The target was a DUF3293 domain-containing protein from Nitrosomonas, possibly a single domain of the full protein.

Here is its sequence: MPSTLSEELVGKYLAAQYQVWIDTSVVTLQIGCQSAPLAALLQATGNRSAVYVTACNPASEVATSQENQSAMARLYERLACYSNHIYRGTGIDPSGEWPAEESLLALGIDLSIAKKIGDEFGQNAIVWIDSAAIPHLVLLC

The site combined an exposed strand edge, nonpolar side chains on nearby helices, and the target's N-terminal stretch. Facing it was a largely helical minibinder of 85 residues.

The binder began as: SEDNEDVELSIPEVARRAEALVAEAREALKSGSAKDLERAYKRLVKRLRRVVKRSGGVFSRAAIDDIFEARRLIDRIEERAKALQ

This is the structural model for those sequences.
């Protein structure tokens, strides 16, 4: 963990709502809180973990919609190397201080692979979900 | 040439060690000795860094709360040591 990562920034990651569309429902994930719908999904698909990740840079640099679309397409392709179950999501800051970020949830990604993908896409943090469907914060920088 | 000196801790073990750091920092703050506070500061900074490194970057919510509390207490140890010199 970098010594300069602020408590305020980590607090925003912890407070964030990590939404994902599964079939016809929106499921909201929060760090530290078991998700019953995600637990059911993991069991139904035979998976024991998941990663929730974006390719949009959270450094608050405005990227064009086309740049974000290109990065997210690359992220999808990368996750598809490891997962047959990938769902669209949106990371939401309930305070409104940070813009909503397109994200992907990929089932069946182990922690070491999840970290490598997050690093590959320049992310400061990702969310990794364990077999009990509890999301954990993973700090990469 | 891989470095394996630090084995990654489980998520519950990180939480237990973060909690212990908070307790140790609170105990150290009871001292009126600048020299003892300086020694505690140096020891606790190293232990905190080691816990964070051995976490592999993965934290329970409780561990994160305690890591930041430990950082605050350790900063107070340093400030108090300086004030007593």
């Amino acid at each position: 963990m970098p010594s300069t990562l602020s408590e305020e920034l980590v607090g925003k990651y912890l407070a964030a709502q990590y939404q994902v569309w599964i079939d016809t429902s929106v499921v909201t994930l929060q760090i530290g809180c078991q998700s019953a719908p995600l637990a059911a999904l993991l069991q139904a698909t035979g998976n024991r973990s998941a990663v929730y990740v974006t390719a949009c840079n959270p450094a608050s640099e405005v990227a064009t919609s086309q740049e974000n679309q290109s990065a997210m397409a690359r992220l999808y392709e990368r996750l598809a190397c490891y997962s047959n179950h990938i769902y669209r999501g949106t990371g939401i800051d309930p305070s409104g201080e940070w813009p909503a970020e397109e994200s992907l949830l990929a089932l069946g990604i182990d922690l070491s692979i999840a970290k490598k993908i997050g690093d590959e896409f320049g992310q400061n943090a990702i969310v990794w979900i364990d077999s009990a469907a509890i999301p954990h914060l993973v700090l990469l920088c | 040439s891989e470095d394996n000196e630090d084995v990654e801790l489980s998520i519950p073990e990180v939480a237990r060690r973060a909690e212990a750091l908070v307790a140790e920092a609170r105990e150290a703050l009871k001292s009126g000795s600048a020299k003892d506070l300086e020694r505690a500061y140096k020891r606790l900074v190293k232990r905190l860094r080691r816990v964070v490194k051995r976490s592999g970057g993965v934290f329970s919510r409780a561990a994160i709360d305690d890591i930041f509390e430990a950082r605050r207490l350790i900063d107070r140890i340093e400030e108090r040591a300086k004030a007593l010199q």

All structures and effects on binding here were computed, and none was tested at the bench.

Let's get our bearings. The backbones of binder Gly57 and Phe59 hydrogen bonded to those of target Leu139 and Leu137, while binder Val58 lay against target Leu111 and Val138. Target Lys115 formed a salt bridge with binder Glu8 and a hydrogen bond with the backbone of binder Gly56. From the binder's third helix, Ile64 met target Val10, Leu14 and Leu137, Phe68 covered target Ser6, Glu7 and Val10, and Arg72 paired with target Glu7. Every edit we'll follow was made in the binder.

## Mutant 1: two phenylalanines

With Phe59 to Tyr and Phe68 to Met, the design ranked about level with the start. Tyrosine kept the backbone bond to target Leu137 and the packing against Leu139. Methionine, flexible and still nonpolar, lost target Ser6 but retained Glu7 and Val10. Neither edit was kept.

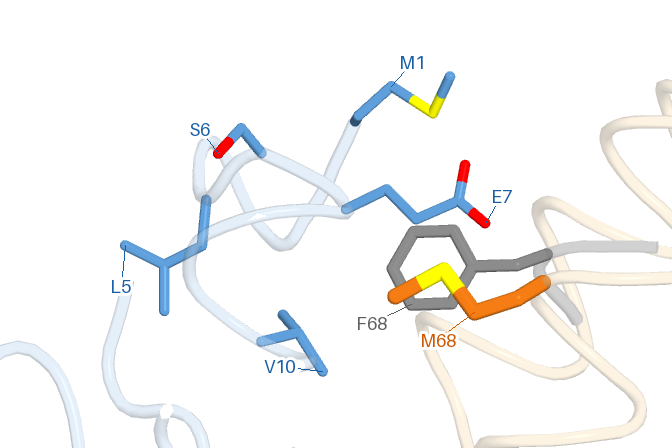
Phe68 to Met, with the old side chain gray, the new one orange, and target residues including Ser6, Glu7 and Val10 blue. Only one of the repeated predictions is pictured each time, with dashes for its possible hydrogen bonds; the description keeps to bonds found in a majority of the models.

## Mutant 2: strand and third helix

Phe59 to Pro, Arg61 to Glu and Phe68 to Leu together ranked far lower, and the binder could not be placed reliably. Proline has no backbone NH to donate, so it may have broken the pairing with target Leu137. With three edits at once, though, that remained an inference.

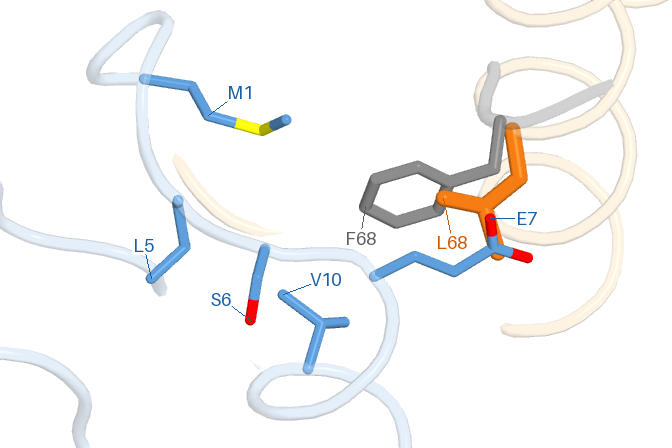
Phe68 to Leu near target Ser6, Glu7 and Val10, with the mutant laid onto the earlier pose.

## Mutant 3: lysine and threonine

Arg61 to Lys with Phe68 to Thr left predicted binding essentially unchanged. Lysine only grazed the target, as arginine had. The small threonine gave up the ring's packing and just brushed target Glu7, while binder Val45 and Arg49 picked up target Met1 and Pro2. Either the ring was dispensable here or those gains compensated. The starting design stayed.

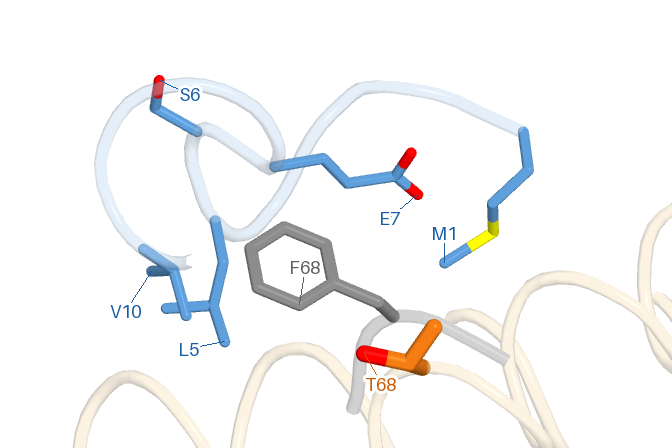
Phe68 to Thr beside target Ser6, Glu7 and Val10.

## Mutant 4: three nonpolar positions

The combination of Ile11 to Val, Ile64 to Asp and Phe68 to Leu was computed to be highly unfavorable, with no dependable bound arrangement. Think about where Ile64 sat, among target Val10, Leu14 and Leu137. Burying a carboxylate there would strip it of water without offering a partner, which made aspartate the likeliest culprit.

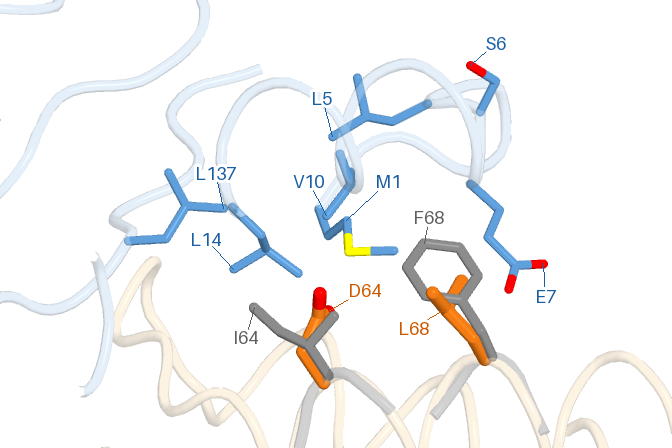
Phe68 to Leu and Ile64 to Asp, superimposed on the earlier pose near target Val10, Leu14 and Leu137.

## Mutant 5: either side of the strand

Predicted binding was far weaker after Gly56 to Pro, Arg61 to Lys and Ile64 to Val, and the binder's position became uncertain. We've seen that lysine tolerated, so suspicion fell on the others. Proline could have distorted the loop by target Lys115, and valine could have underfilled the nonpolar patch.

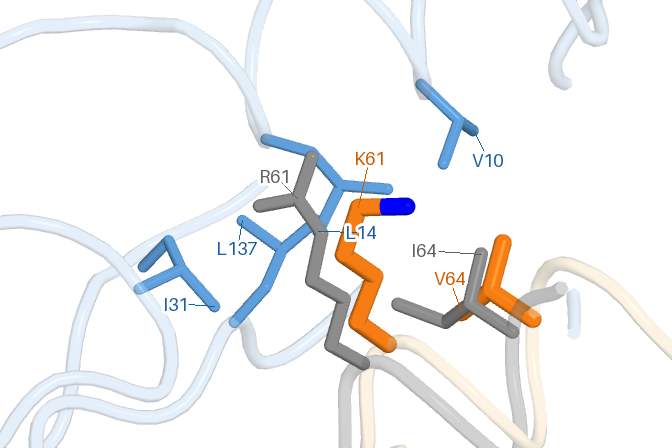
Ile64 to Val and Arg61 to Lys with target Val10, Leu14, Ile31 and Leu137.

## Mutant 6: serine and alanine

Gly57 to Ser plus Ile64 to Ala badly underperformed in silico, yielding no trustworthy complex. Glycine may have allowed a backbone shape needed to bond with target Leu139, and alanine would cover little of the surface that isoleucine had. Either could explain the result.

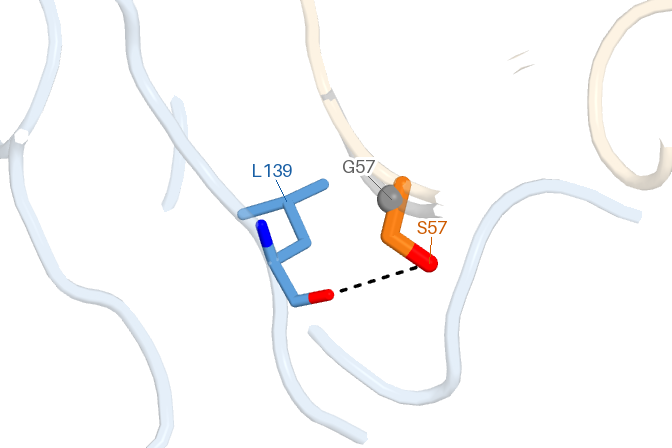
Gly57 to Ser next to target Leu139.

## Mutant 7: two charged positions

The mutant carrying Glu8 to Asp and Arg61 to His ranked lower. Aspartate kept the charge but was one carbon shorter, and the salt bridge to target Lys115 disappeared. Histidine settled against target Leu14, which arginine had only skimmed, but apparently that was not enough to compensate.

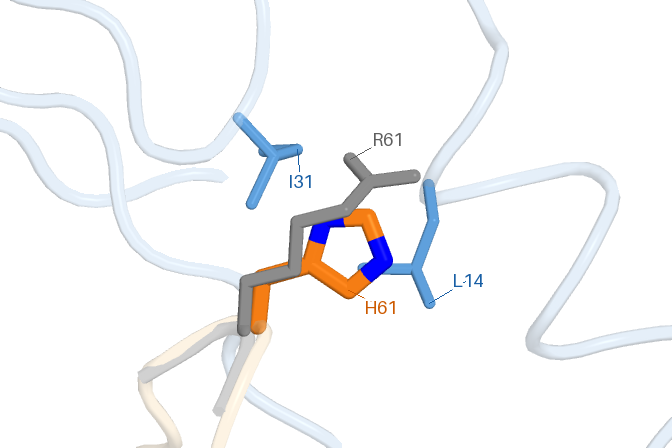
Arg61 to His beside target Leu14 and Ile31.

## Mutant 8: loop into strand

With Gly56 to Tyr and Val58 to Leu, the modelled interface deteriorated sharply, leaving no reliable placement. Both edits added bulk where the backbones approached each other. Valine suits strands, and leucine may have fitted less well against target Leu111 and Val138; alternatively, tyrosine may have strained the loop.

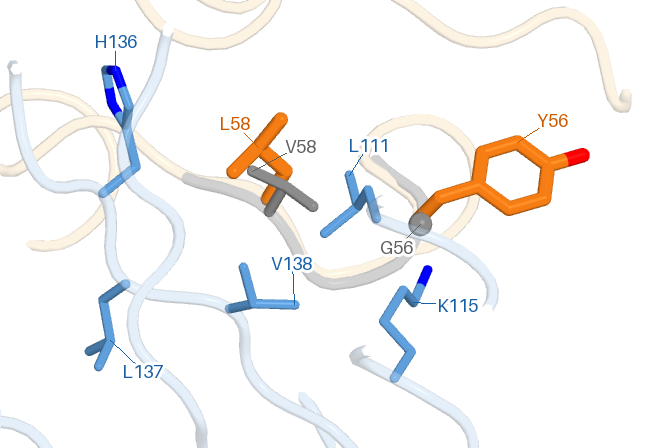
Val58 to Leu and Gly56 to Tyr near target Leu111, Lys115 and Val138.

## Mutant 9: leucine and glutamate

Phe59 to Leu with Arg71 to Glu ranked higher, and both were carried forward in the best design so far. Leucine preserved the backbone bond to target Leu137 and shifted its packing from target Leu139 to Leu5. Where arginine had hardly touched the target's N-terminal stretch, glutamate lay against Met1 and Ser3 and hydrogen bonded to Thr4 through that residue's backbone and side chain.

Binder Tyr41 and Val45 also gained target Met1, and binder Ile11 reached target Trp128. Securing the N-terminal stretch plausibly helped, although neither edit was tried alone.

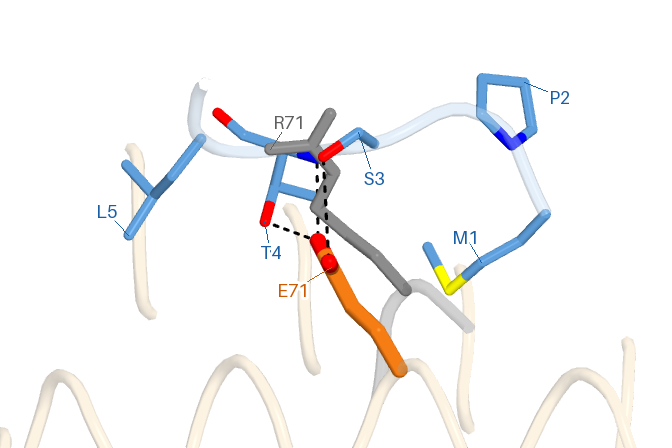
Arg71 to Glu alongside target Met1 through Leu5.

## Mutant 10: second helix and strand

Val45 to Arg, Leu48 to Phe and Leu59 to Lys made predicted binding much weaker than in the best design so far, and no convincing complex emerged. Binder Val45 and Leu48 had touched target Met1, and binder Leu59 had touched target Leu5. Charge and extra bulk probably suited these greasy partners poorly.

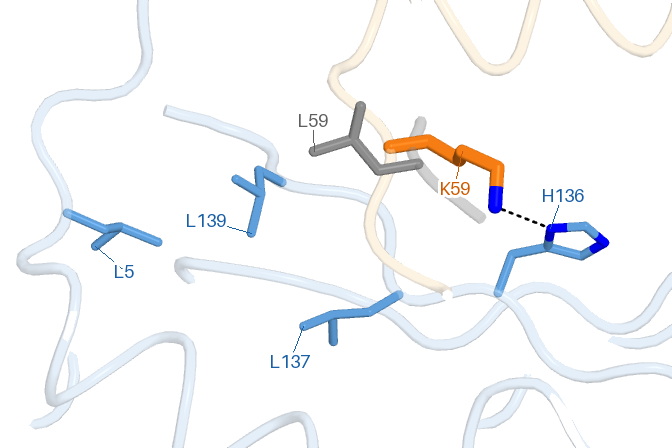
Leu59 to Lys among target Leu5, His136, Leu137 and Leu139.

## Mutant 11: along the third helix

Arg61 to Leu and Glu78 to Arg ranked far lower. Leucine kept the contact that arginine now made with target Leu14 and added Gly32, while position 78 stayed at the fringe of target Met1. Elsewhere, binder Arg49 gained target Thr4, but binder Ile11 and Ile64 lost target Trp128 and Leu137, respectively. Those losses may have mattered, since the local contacts did not explain the drop.

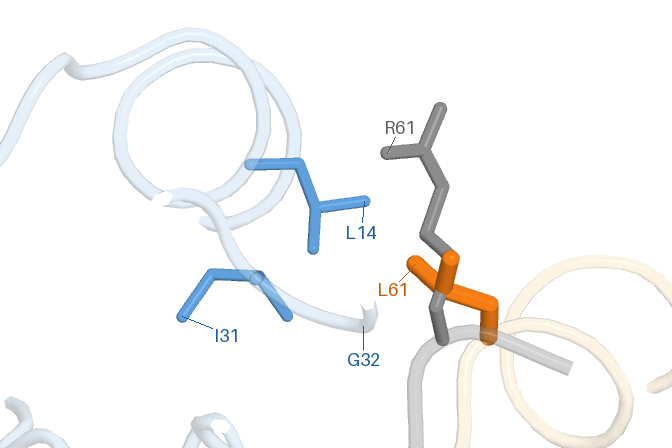
Arg61 to Leu with target Leu14, Ile31 and Gly32.

## Mutant 12: isoleucine and aspartate

Leu59 to Ile with Glu71 to Asp was computed to be strongly unfavorable. Isoleucine lost both target Leu5 and the backbone bond to Leu137. Aspartate touched target Met1 and Pro2 but made no hydrogen bonds to Thr4. Binder Val52 gained target Pro2, yet the contacts recently acquired by binder Ile11, Tyr41 and Val45 vanished. Notice how little the chemistry changed: branching, reach or both seemed to matter.

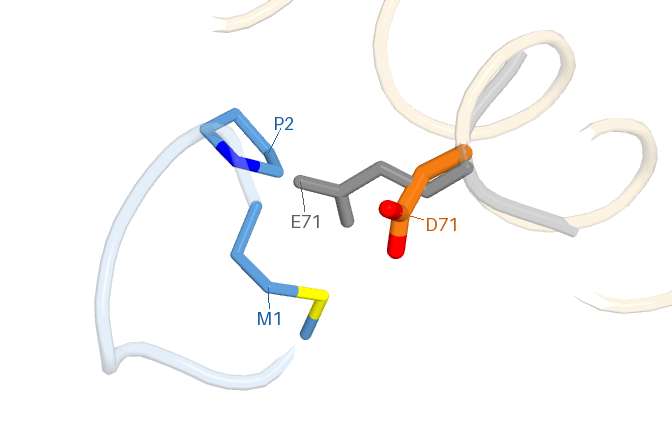
Glu71 to Asp near target Met1 and Pro2, with the old binder laid onto the new pose.

## Mutant 13: alanine and tryptophan

After Ser60 to Ala and Ile67 to Trp, the design underperformed heavily in silico and could not be positioned with confidence. Serine had scarcely met target His136, whereas isoleucine had rested on target Leu5. The much larger tryptophan may have crowded the N-terminal stretch.

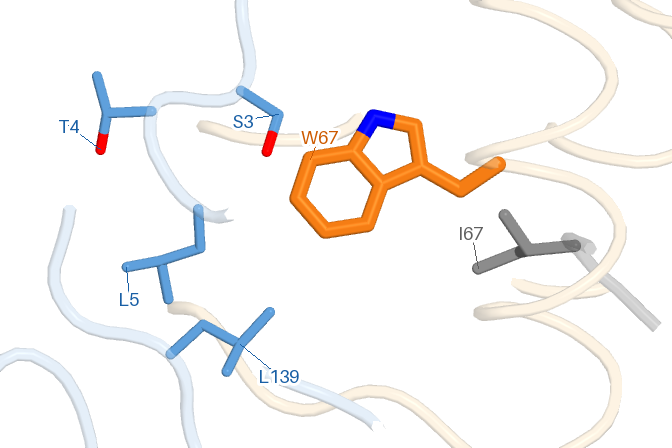
Ile67 to Trp beside target Ser3, Thr4, Leu5 and Leu139.

## Mutant 14: threonine and tyrosine

Gly32 to Thr with Asp66 to Tyr outperformed the best design so far in silico, and both edits were kept. Neither position, one in a loop and one in the third helix, held a steady contact with the target before or after. The contacts therefore offered no explanation.

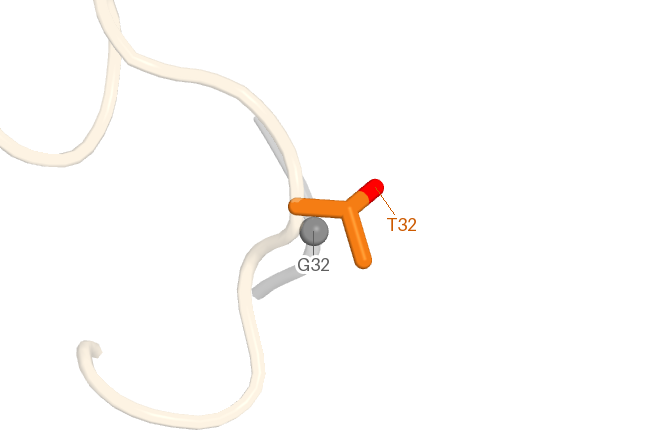
Gly32 to Thr, with no target residue near enough to draw.

## Mutant 15: first helix and strand

The modelled interface deteriorated severely with Glu8 to Lys and Val58 to Pro, and the binding geometry became unreliable. Lysine would put a positive charge opposite target Lys115, where a salt bridge had been. Proline could have bent the strand that lay against target Leu111 and Val138.

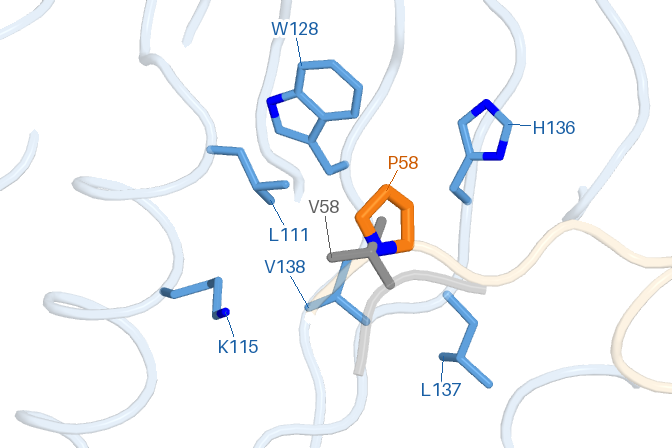
Val58 to Pro near target Leu111, Lys115 and Val138.

## Mutant 16: two helical turns apart

Phe68 to Ile and Asp75 to Gly ranked far lower. Isoleucine retained target Glu7 but lost Leu5 and Val10, and glycine dropped the hydrogen bond to the backbone of target Met1. Binder Leu48 lost Met1 too, although binder Glu71 gained contacts with target Ser3 and Thr4. Since an earlier design had tolerated threonine at 68, the helix-loosening glycine was a reasonable suspect.

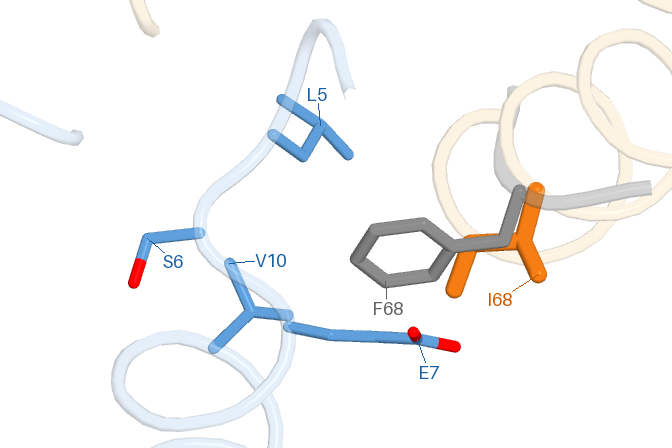
Phe68 to Ile with target Leu5, Ser6, Glu7 and Val10.

## Mutant 17: glutamine and tyrosine

Leu59 to Gln and Phe68 to Tyr gave far weaker predicted binding, without a credible bound structure. Both original side chains had leaned on target Leu5. The new amide and hydroxyl may have been costly to bury there.

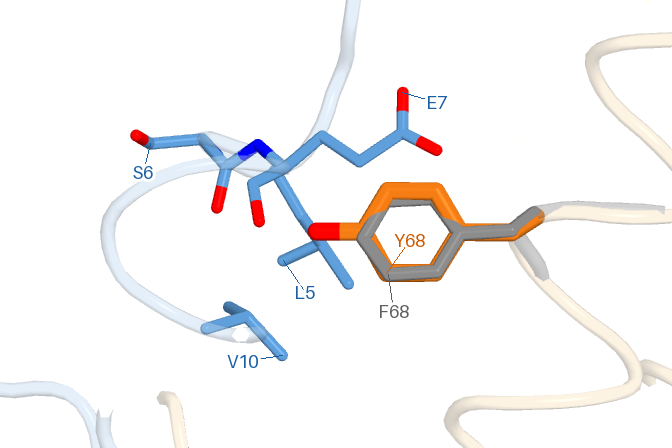
Phe68 to Tyr near target Leu5, Glu7 and Val10, with the mutant overlaid on the earlier pose.

## Mutant 18: the first helix

Asn4 to Asp, Ser10 to Ala and Pro12 to Ala ranked far higher, and all three were kept. Asparagine had made no lasting contact, but aspartate hydrogen bonded to target Ser49 and lay against Trp128. Binder Val7 gained target Leu111 and Trp128. Neither position 10 nor 12 engaged the target before or after, though alanines may have steadied the helix.

The gain came despite apparent costs: binder Asp3 and Asp4 sat near the like-charged target Asp110, and binder Glu8 lost its salt bridge to target Lys115.

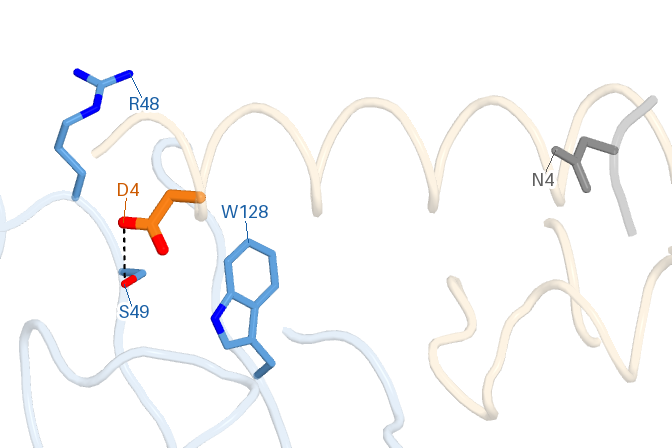
Asn4 to Asp near target Arg48, Ser49 and Trp128, with the old binder laid onto the new pose.

## What this target wants

Mutant 18 was the overall best, ranking far above the start with a confidently modelled interface. It carried Asn4 to Asp, Ser10 to Ala, Pro12 to Ala, Gly32 to Thr, Phe59 to Leu, Asp66 to Tyr and Arg71 to Glu.

Its sequence was: SEDDEDVELAIAEVARRAEALVAEAREALKSTSAKDLERAYKRLVKRLRRVVKRSGGVLSRAAIDYIFEAERLIDRIEERAKALQ

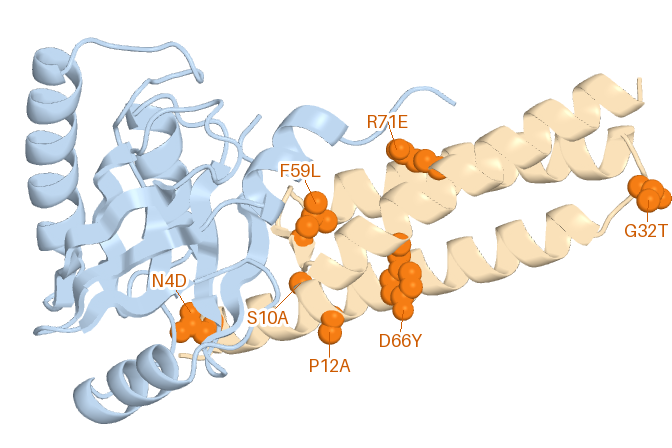
The final complex, with the target pale blue, the binder pale orange, and side chains that differ from the start as orange spheres.

So what should we take away? At the center, the predictions favored backbone pairing with target Leu137 and Leu139, using binder glycines at 56 and 57, valine at 58 and leucine at 59. Beside that, they favored isoleucine at 64 on the nonpolar patch, with some latitude at 68.

They also favored enclosing the target's N-terminal stretch, with hydrophobic binder side chains at 41, 45, 48 and 74 around Met1, and at 52, 59, 67 and 68 around Leu5. Binder Glu71 and Asp75 supplied the hydrogen bonds there. On the other flank, the preferred first helix brought Asp4, Val7, Glu8 and Ile11 against target Trp128, with Glu8 now hydrogen bonded to target Ser131.

Because edits always came in groups, the warnings remain inferences. The predictions leaned against proline in or beside the strand, charge on the nonpolar patches, smaller residues at 64, extra bulk at 67, and side chains at 71 and 75 too short to reach their hydrogen-bonding partners.